Substitutions in a minibinder against a CBS domain-containing protein

The target is a CBS domain-containing protein from the Terrabacteria group.

Target sequence: MASTLEVMQLTDVMSTTLVAVSPETRIGEAARKMVDSDVGAAIVLAPGDELVGVITERDLMRCVSEGIEPNRPVSDRMTRHVLTASPTTELAEAMALMVDGHFRHLPVVNDEGNVIGLASMRDLMAYTSLRLRHGSLGSDDDLDPAEVIATIHRMRTGAA

Starting binder sequence: MEKLLQKVSSPIKRNGKSYFLDIERYKKEEDGIEFLELRLYRREGNERFLKHTLPFDEDFYFIN

Here is the predicted structure of the unmutated complex.
Amino acid sequence: MASTLEVMQLTDVMSTTLVAVSPETRIGEAARKMVDSDVGAAIVLAPGDELVGVITERDLMRCVSEGIEPNRPVSDRMTRHVLTASPTTELAEAMALMVDGHFRHLPVVNDEGNVIGLASMRDLMAYTSLRLRHGSLGSDDDLDPAEVIATIHRMRTGAA
Amino acid sequence: MEKLLQKVSSPIKRNGKSYFLDIERYKKEEDGIEFLELRLYRREGNERFLKHTLPFDEDFYFIN
């Protein structure tokens, strides 16, 4: 049980569907891109592909509640000082970082500093839940993380 | 009432400090829906200090 979770790494479960915007991108445009790509967060890249922030669905909801105009730039409301993880970071460590920091999206960067994926707490918990249930049935079989996450995503959109 | 089905504890070392993440799988008795609860503890010597619990309220992640 614990060793199985400790072996699973972010590269196994992260989303590679990335929405990137610039700090000057309008909040409304960022929201549209996130809706069009069906993602809960966009990364904010400065010139040279420098990761400078993350803007999330929760950030957008906060903008609405505070009356922030959608023409304002994402840099006004994005999360700065973004904590990142490597593709080899274990799931438990990634979840702990998100719990401790009260955030739900963790950019994954490679050794070159490029963002190659995005881990979401919801997806990690869903995958962990299925791994725990699968393991308690005594099977160690082909649980494909990408297929699991895609299935959970479809199930969420089908809720009545 | 919820019934604890499973508990896994994962040790984590970060920045010279020790933590562990408890992952608990529960089943609600009234409808059989399962959910996870995460608790992050910081370890100091022989003591464990609860830092955070997730989910809060309506943020539960159900797996049925």

All structures and binding outcomes here are computed predictions, not measurements.

Step 1. In the starting binder, the first parent, Gln6 hydrogen-bonds to the backbone of target Leu132, which Val8 grazes. Asp59 and Tyr61 make polar contacts with target Arg104. What does changing glutamine 6 to methionine, valine 8 to arginine, aspartate 59 to glycine and tyrosine 61 to phenylalanine do to binding?

Result: Predicted binding is greatly impaired, and the complex cannot be modelled reliably. Several polar groups disappear together, so no single loss can be blamed.

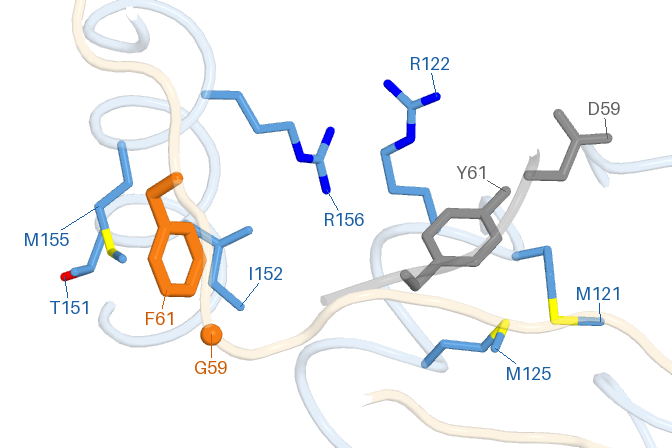
Tyrosine 61 to phenylalanine and aspartate 59 to glycine near target Arg122 and Met155, with old side chains gray, new ones orange and target residues blue. These views use one predicted model apiece and draw its polar contacts as dashes; the description keeps to bonds found in a majority of the models.

Step 2. Binder Glu34 forms a salt bridge with target Arg133, which Asn64 brushes. Leu40 rests on target Ala96 and Asp100, while Phe56 has no steady partner. Where does changing glutamate 34 to lysine, leucine 40 to alanine, phenylalanine 56 to alanine and asparagine 64 to aspartate land relative to the parent?

Result: Below it in the prediction, with an uncertain pose. Lysine may repel target Arg133, and the alanines offer less surface for packing.

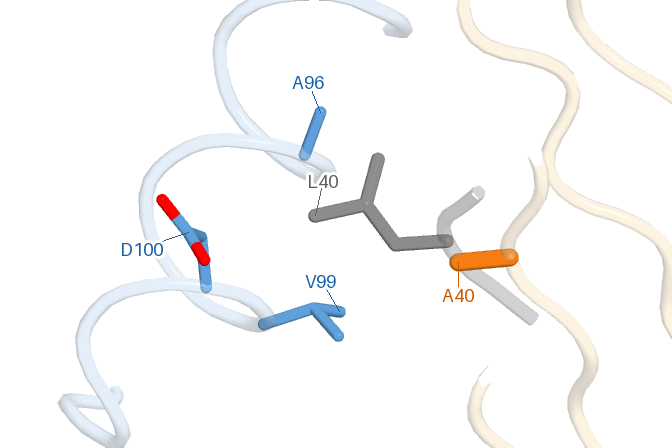
Leucine 40 to alanine beside target Ala96, Val99 and Asp100.

Step 3. Binder Leu38 sits against target Met95, Val99 and Met121, with Leu40 nearby on the same strand. Is leucine 38 to arginine with leucine 40 to threonine beneficial, detrimental or neutral?

Result: Strongly detrimental, as predicted, and no dependable pose emerges. Burying a charge in this hydrophobic patch is probably costly.

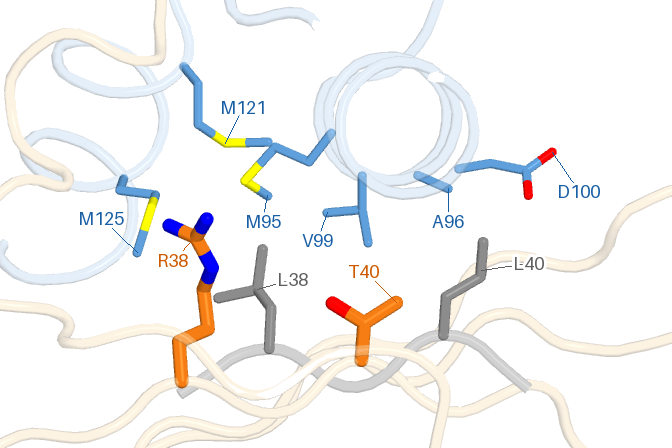
Leucine 38 to arginine and leucine 40 to threonine near target Met95, Val99 and Asp100.

Step 4. Binder Ile23 touches target Thr128, and Leu38 covers the hydrophobic patch. What is the verdict on isoleucine 23 to alanine with leucine 38 to isoleucine?

Result: Unfavourable, with weaker predicted binding and no clear placement. Alanine removes bulk, and isoleucine, which branches nearer the backbone, may fit less well than leucine.

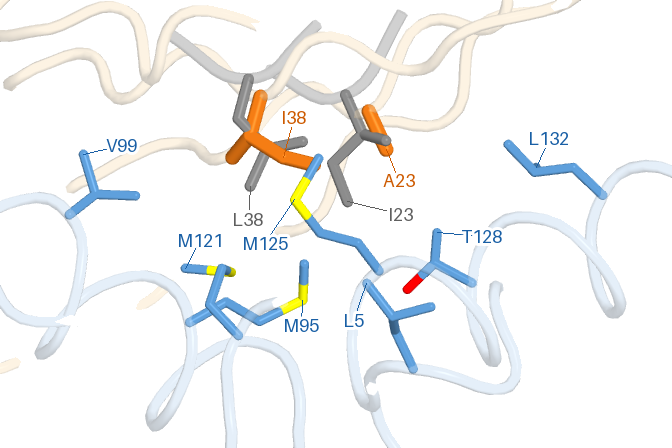
Leucine 38 to isoleucine and isoleucine 23 to alanine near target Met95, Val99 and Thr128.

Step 5. Binder Leu21 lies against target Ala92 and Met95, and Glu34 pairs with target Arg133. How do leucine 21 to methionine and glutamate 34 to aspartate affect the thermodynamic favourability of binding?

Result: It is predicted to fall, and the pose is unresolved. Aspartate keeps the charge but may be too short, while methionine is more flexible than leucine.

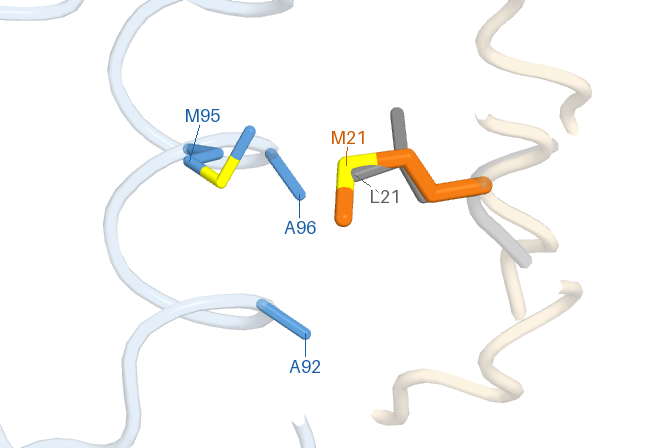
Leucine 21 to methionine beside target Ala92, Met95 and Ala96.

Step 6. Binder Leu38 and Leu40 together cover the target helix from Met95 to Asp100. What do leucine 38 to methionine and leucine 40 to phenylalanine do to binding?

Result: They impair predicted binding, leaving no trustworthy structure. Both replacements are hydrophobic, which suggests that shape also matters here.

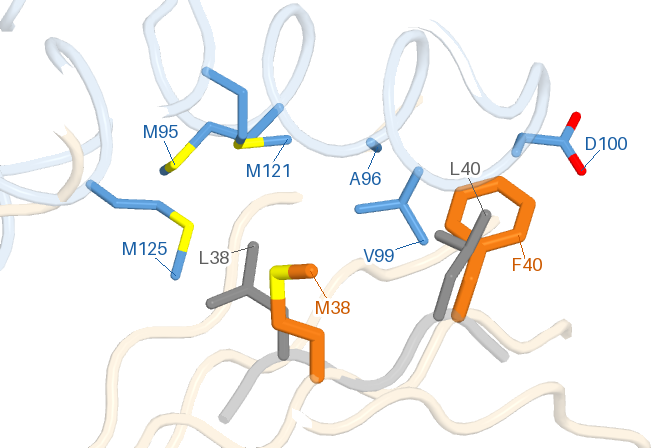
Leucine 40 to phenylalanine and leucine 38 to methionine near target Met95, Ala96 and Val99.

Step 7. Binder Ile12 leans on target Glu93, and Arg25 lies against the like-charged target Arg133. Where does isoleucine 12 to leucine with arginine 25 to lysine land relative to the parent?

Result: Below it in the prediction, without a settled pose. Lysine retains the positive charge, and leucine may suit the strand or the contact less well than isoleucine.

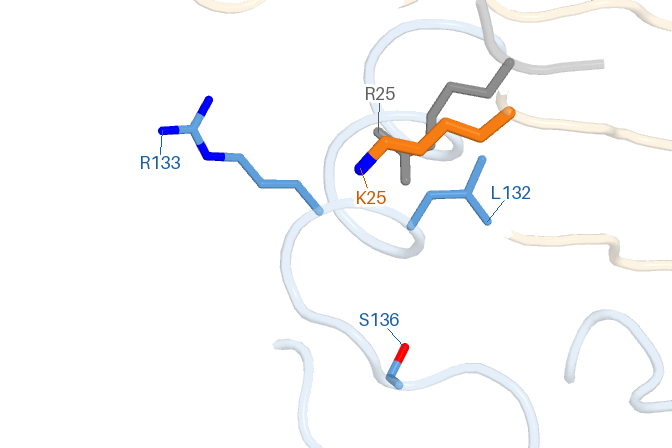
Arginine 25 to lysine near target Leu132, Arg133 and Ser136.

Step 8. Binder Leu36 contacts target Met125, Thr128 and Ser129, next to the Glu34 salt bridge. Is glutamate 34 to arginine with leucine 36 to alanine beneficial, detrimental or neutral?

Result: Detrimental, by prediction, and the binder's position is uncertain. Charge repulsion and a gap against the target helix are both plausible causes.

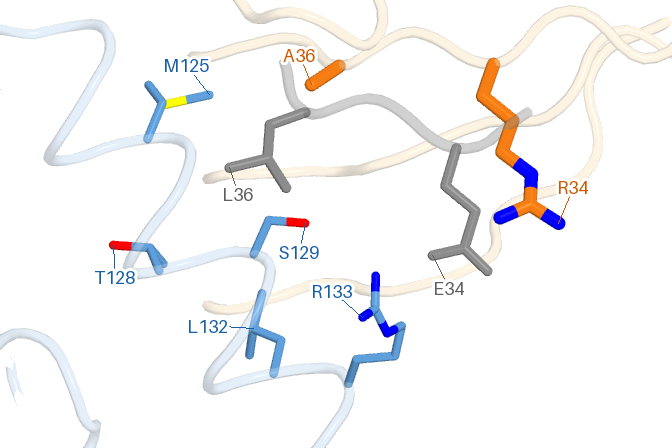
Leucine 36 to alanine and glutamate 34 to arginine near target Met125, Ser129 and Arg133.

Step 9. Binder Ile12 touches target Glu93, while Ile63 only skims target Arg133. What is the verdict on isoleucine 12 to threonine with isoleucine 63 to leucine?

Result: Unfavourable, with weaker modelled binding and no reliable pose. Threonine keeps isoleucine's branching but is smaller and more polar, so it may pack less well.

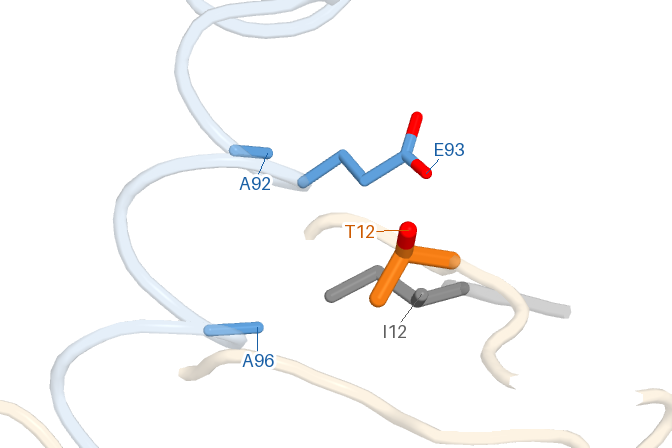
Isoleucine 12 to threonine beside target Ala92, Glu93 and Ala96.

Step 10. Binder Ser9 has no steady contact, whereas Leu21, Glu34 and Leu36 meet target Met95, Arg133 and Met125, respectively. How is the favourability of binding affected by serine 9 to glycine, leucine 21 to phenylalanine, glutamate 34 to lysine and leucine 36 to isoleucine?

Result: It goes down in the model, and the pose is doubtful. The charge reversal is again a suspect, though glycine could also loosen the first strand.

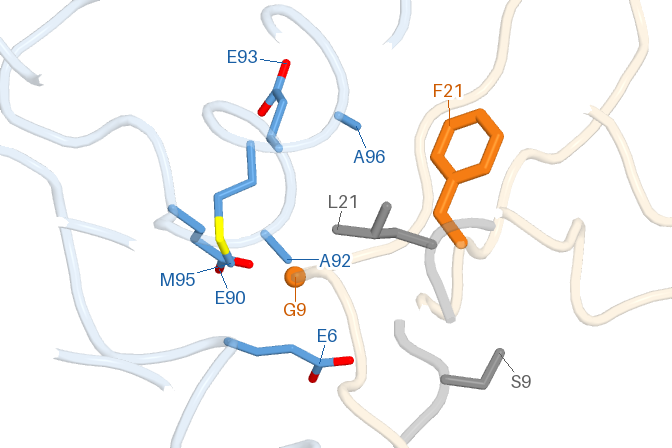
Leucine 21 to phenylalanine and serine 9 to glycine near target Ala92, Glu93 and Met95.

Step 11. Binder Ile23 rests on target Thr128, and Phe56 lacks a consistent partner. What do isoleucine 23 to histidine and phenylalanine 56 to glutamine do to binding?

Result: Predicted binding is impaired, with no convincing complex. Both substitutions trade hydrophobic side chains for polar ones, which may suit this face poorly.

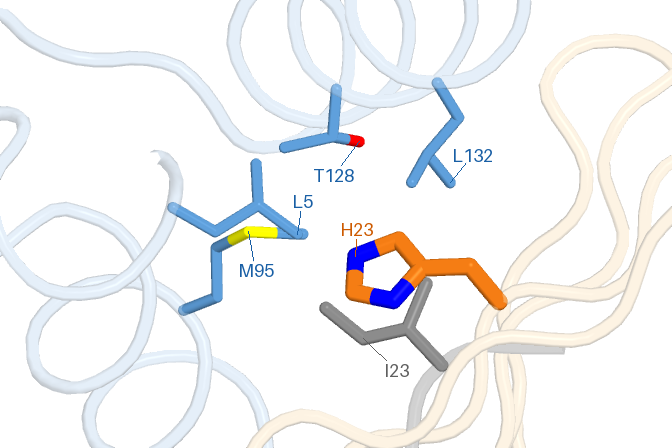
Isoleucine 23 to histidine near target Met95, Thr128 and Leu132.

Step 12. Binder Leu36 lies on target Met125, Thr128 and Ser129, while the loop residue Glu58 makes no steady contact. Where does leucine 36 to tyrosine with glutamate 58 to proline land relative to the parent?

Result: Above it in the prediction, so this becomes the parent. Tyr36 packs against target Met125 and Ser129, and Ile23 shifts from target Thr128 to Met95. The ring may cover the helix better, or Pro58, which has no steady contact either, may stiffen the loop.

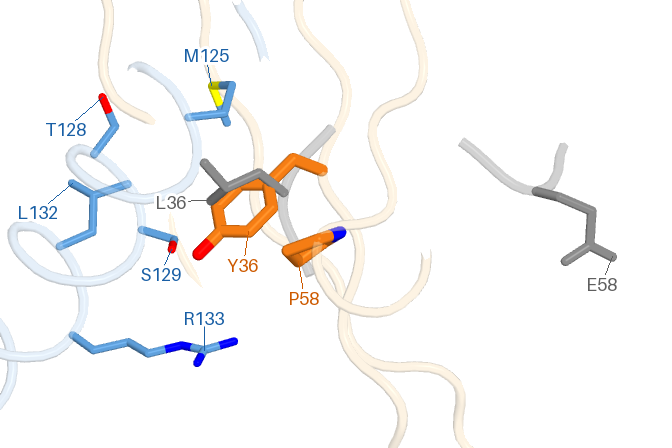
Leucine 36 to tyrosine and glutamate 58 to proline, with target Met125, Ser129 and Arg133.

Step 13. Binder Ile23 now meets target Met95, and Phe62 touches target Ala126 and Met155. Is isoleucine 23 to valine with phenylalanine 62 to proline beneficial, detrimental or neutral?

Result: Roughly neutral in the prediction, and the parent stays. Val23 only grazes the target, but Pro62 meets target Arg122, Tyr61 reaches target Met155, and His52 regains target Val99. Gains and losses may cancel.

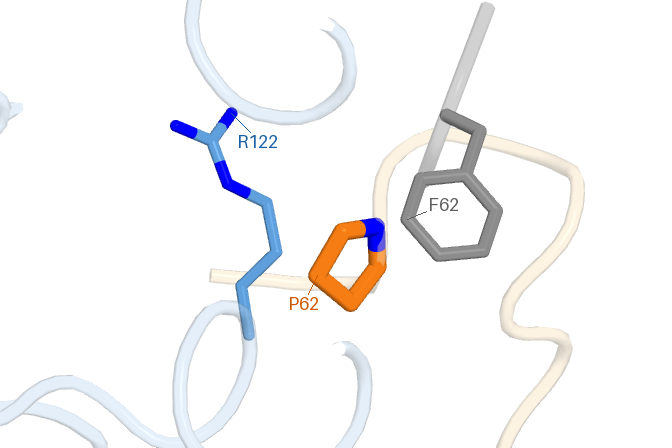
Phenylalanine 62 to proline beside target Arg122.

Step 14. Binder Lys3 has no steady contact, Gln6 bonds to target Leu132, and Tyr36 covers target Met125 and Ser129. Phe56 now packs against target Met121, Arg122 and Met125. What is the verdict on lysine 3 to glutamate, glutamine 6 to lysine, tyrosine 36 to isoleucine and phenylalanine 56 to tyrosine?

Result: Very unfavourable, with much weaker predicted binding and no dependable pose. Losing the ring at 36 or adding a hydroxyl near the target's methionines could contribute.

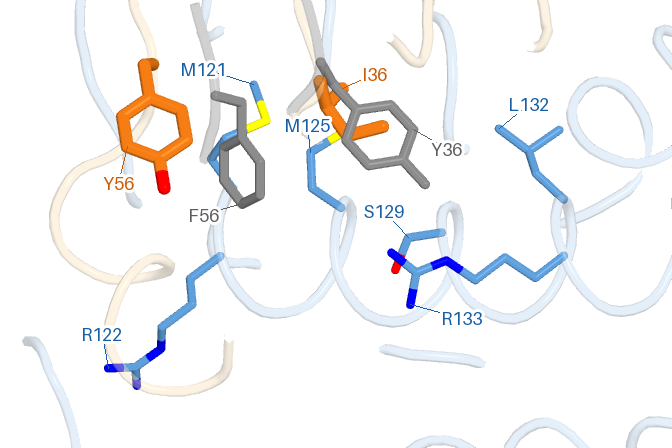
Tyrosine 36 to isoleucine and phenylalanine 56 to tyrosine near target Met121, Met125 and Ser129.

Step 15. Binder Leu38 and Phe56 both contact target Met121 and Met125. How do leucine 38 to methionine and phenylalanine 56 to histidine affect the favourability of binding?

Result: It is predicted to drop sharply, and the pose becomes unreliable. A more flexible chain and a polar ring probably fit this hydrophobic surface poorly.

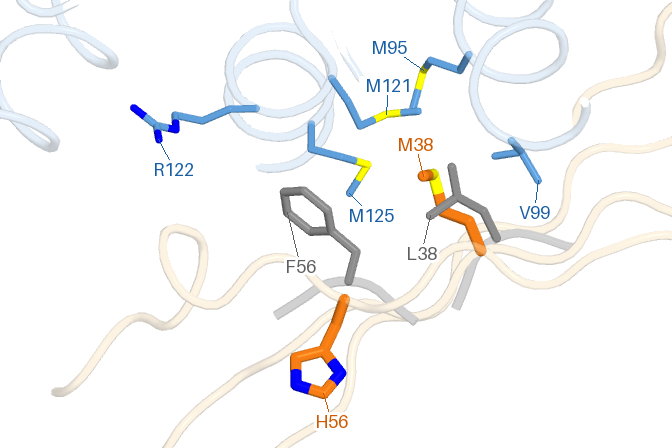
Leucine 38 to methionine and phenylalanine 56 to histidine near target Val99, Met121 and Met125.

Step 16. Binder Ser10 brushes target Leu5, Glu6 and Ala92. His52 hydrogen-bonds to target Asp100 and touches target His102, while Thr53 and Asp59 have no steady partners in this parent. What do serine 10 to phenylalanine, histidine 52 to arginine, threonine 53 to valine and aspartate 59 to asparagine do to binding?

Result: They enhance predicted binding, and all are carried forward. Phe10 packs against the residues that serine only brushed. Arg52 hydrogen-bonds to target His102 and the backbone of target Val99, while Val53 and Asn59 make no steady contact. The longer reach at 10 and 52 is a likely explanation, though neither is tested alone.

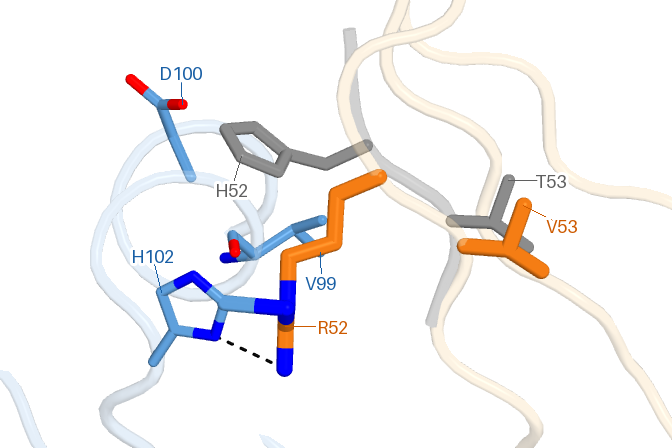
Histidine 52 to arginine and threonine 53 to valine near target Val99, Asp100 and His102.

Step 17. Neither binder Glu47 nor Phe62 steadily touches the target in this parent. Where does glutamate 47 to lysine with phenylalanine 62 to proline land relative to it?

Result: About on par in the prediction, so neither is kept. The new residues also lack steady contacts, which probably explains the similarity.

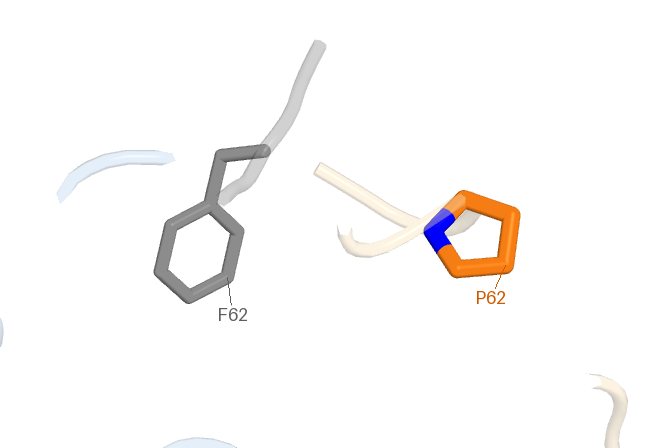
Phenylalanine 62 to proline, with no target residue close enough to draw.

Step 18. Binder Tyr61 lies against target Arg122, and its neighbour Phe62 has no steady partner. Is tyrosine 61 to asparagine with phenylalanine 62 to proline beneficial, detrimental or neutral?

Result: Strongly beneficial, as predicted, giving a new parent. Asn61 scarcely touches target Arg122, but Pro62 settles onto target Arg104 and Met121. Binder Phe56 gains target Met121, Phe60 gains target Met125, and Asn59 makes a backbone hydrogen bond with target Arg122. Binder Arg14 loses its salt bridge to target Glu93, and Tyr36 loses contact with target Leu132. Since Pro62 brought no gain in earlier pairings, Asn61 probably lets the tail reposition, perhaps with help from the proline.

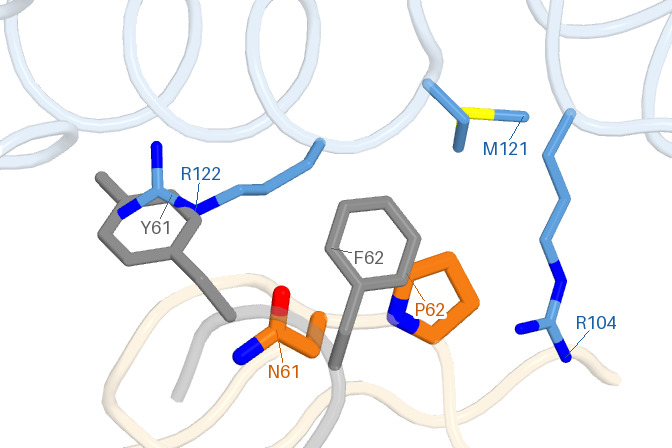
Phenylalanine 62 to proline and tyrosine 61 to asparagine near target Arg104, Met121 and Arg122.

Step 19. Binder Ile12 packs against target Ala92, Glu93 and Ala96. Tyr36 covers target Met125 and Ser129 and now hydrogen-bonds to target Arg133. What is the verdict on isoleucine 12 to leucine with tyrosine 36 to leucine?

Result: Unfavourable, with weaker predicted binding, so the parent stays. Leu12 misses target Ala96, and Leu36 keeps the packing but cannot make the hydrogen bond. Binder Leu54 and Pro62 also lose hydrophobic contacts. Together these losses probably outweigh a new salt bridge between binder Arg14 and target Asp100.

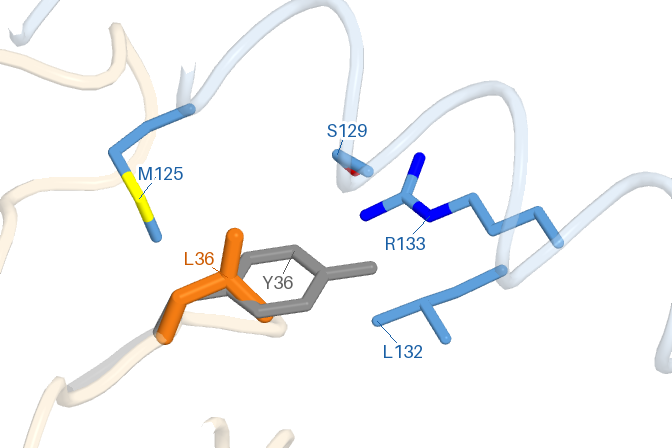
Tyrosine 36 to leucine near target Met125, Ser129 and Arg133.

The best design overall comes from step 18 and includes the substitutions from steps 12 and 16. It is predicted to bind far better than the starting binder, with a confidently modelled interface.

Final binder sequence: MEKLLQKVSFPIKRNGKSYFLDIERYKKEEDGIEFYELRLYRREGNERFLKRVLPFDPNFNPIN

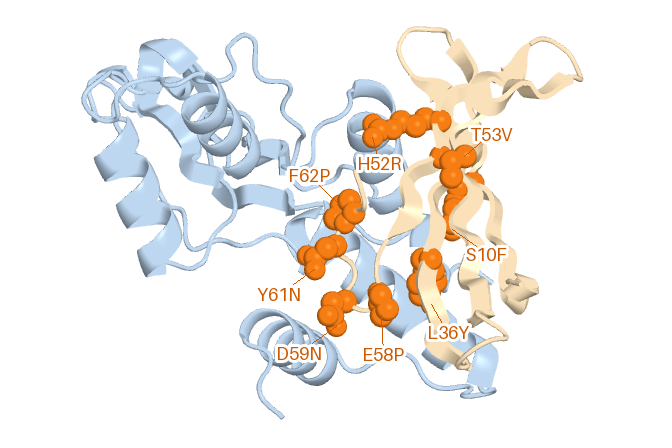
The final complex, with the target pale blue, the binder pale orange and side chains that differ from the start as orange spheres.

Against this target, the predictions favour a sheet of closely fitting hydrophobic side chains laid across the helices bearing Met95, Val99, Met121 and Met125. Binder Leu21, Leu38, Leu40, Leu54 and Phe56 form the centre, with Phe10, Ile12 and Ile23 alongside. At the edges, they favour polar partners: Glu34 and Tyr36 for target Arg133, Lys51 for target Asp100, and Arg52 for target Val99 and His102. In the tail, they favour Asn61 with Pro62, a pairing in which Pro62 meets target Arg104 and Met121 and Phe60 lies on target Met125.

The predictions disfavour a positive charge at binder position 34, polar residues at 23, 38, 40 or 56, and shrinking the central side chains to alanine. Even conservative swaps at 12, 21, 34 and 38 appear only in variants with weaker predicted binding. Because substitutions always come in groups, each single-position preference remains an inference.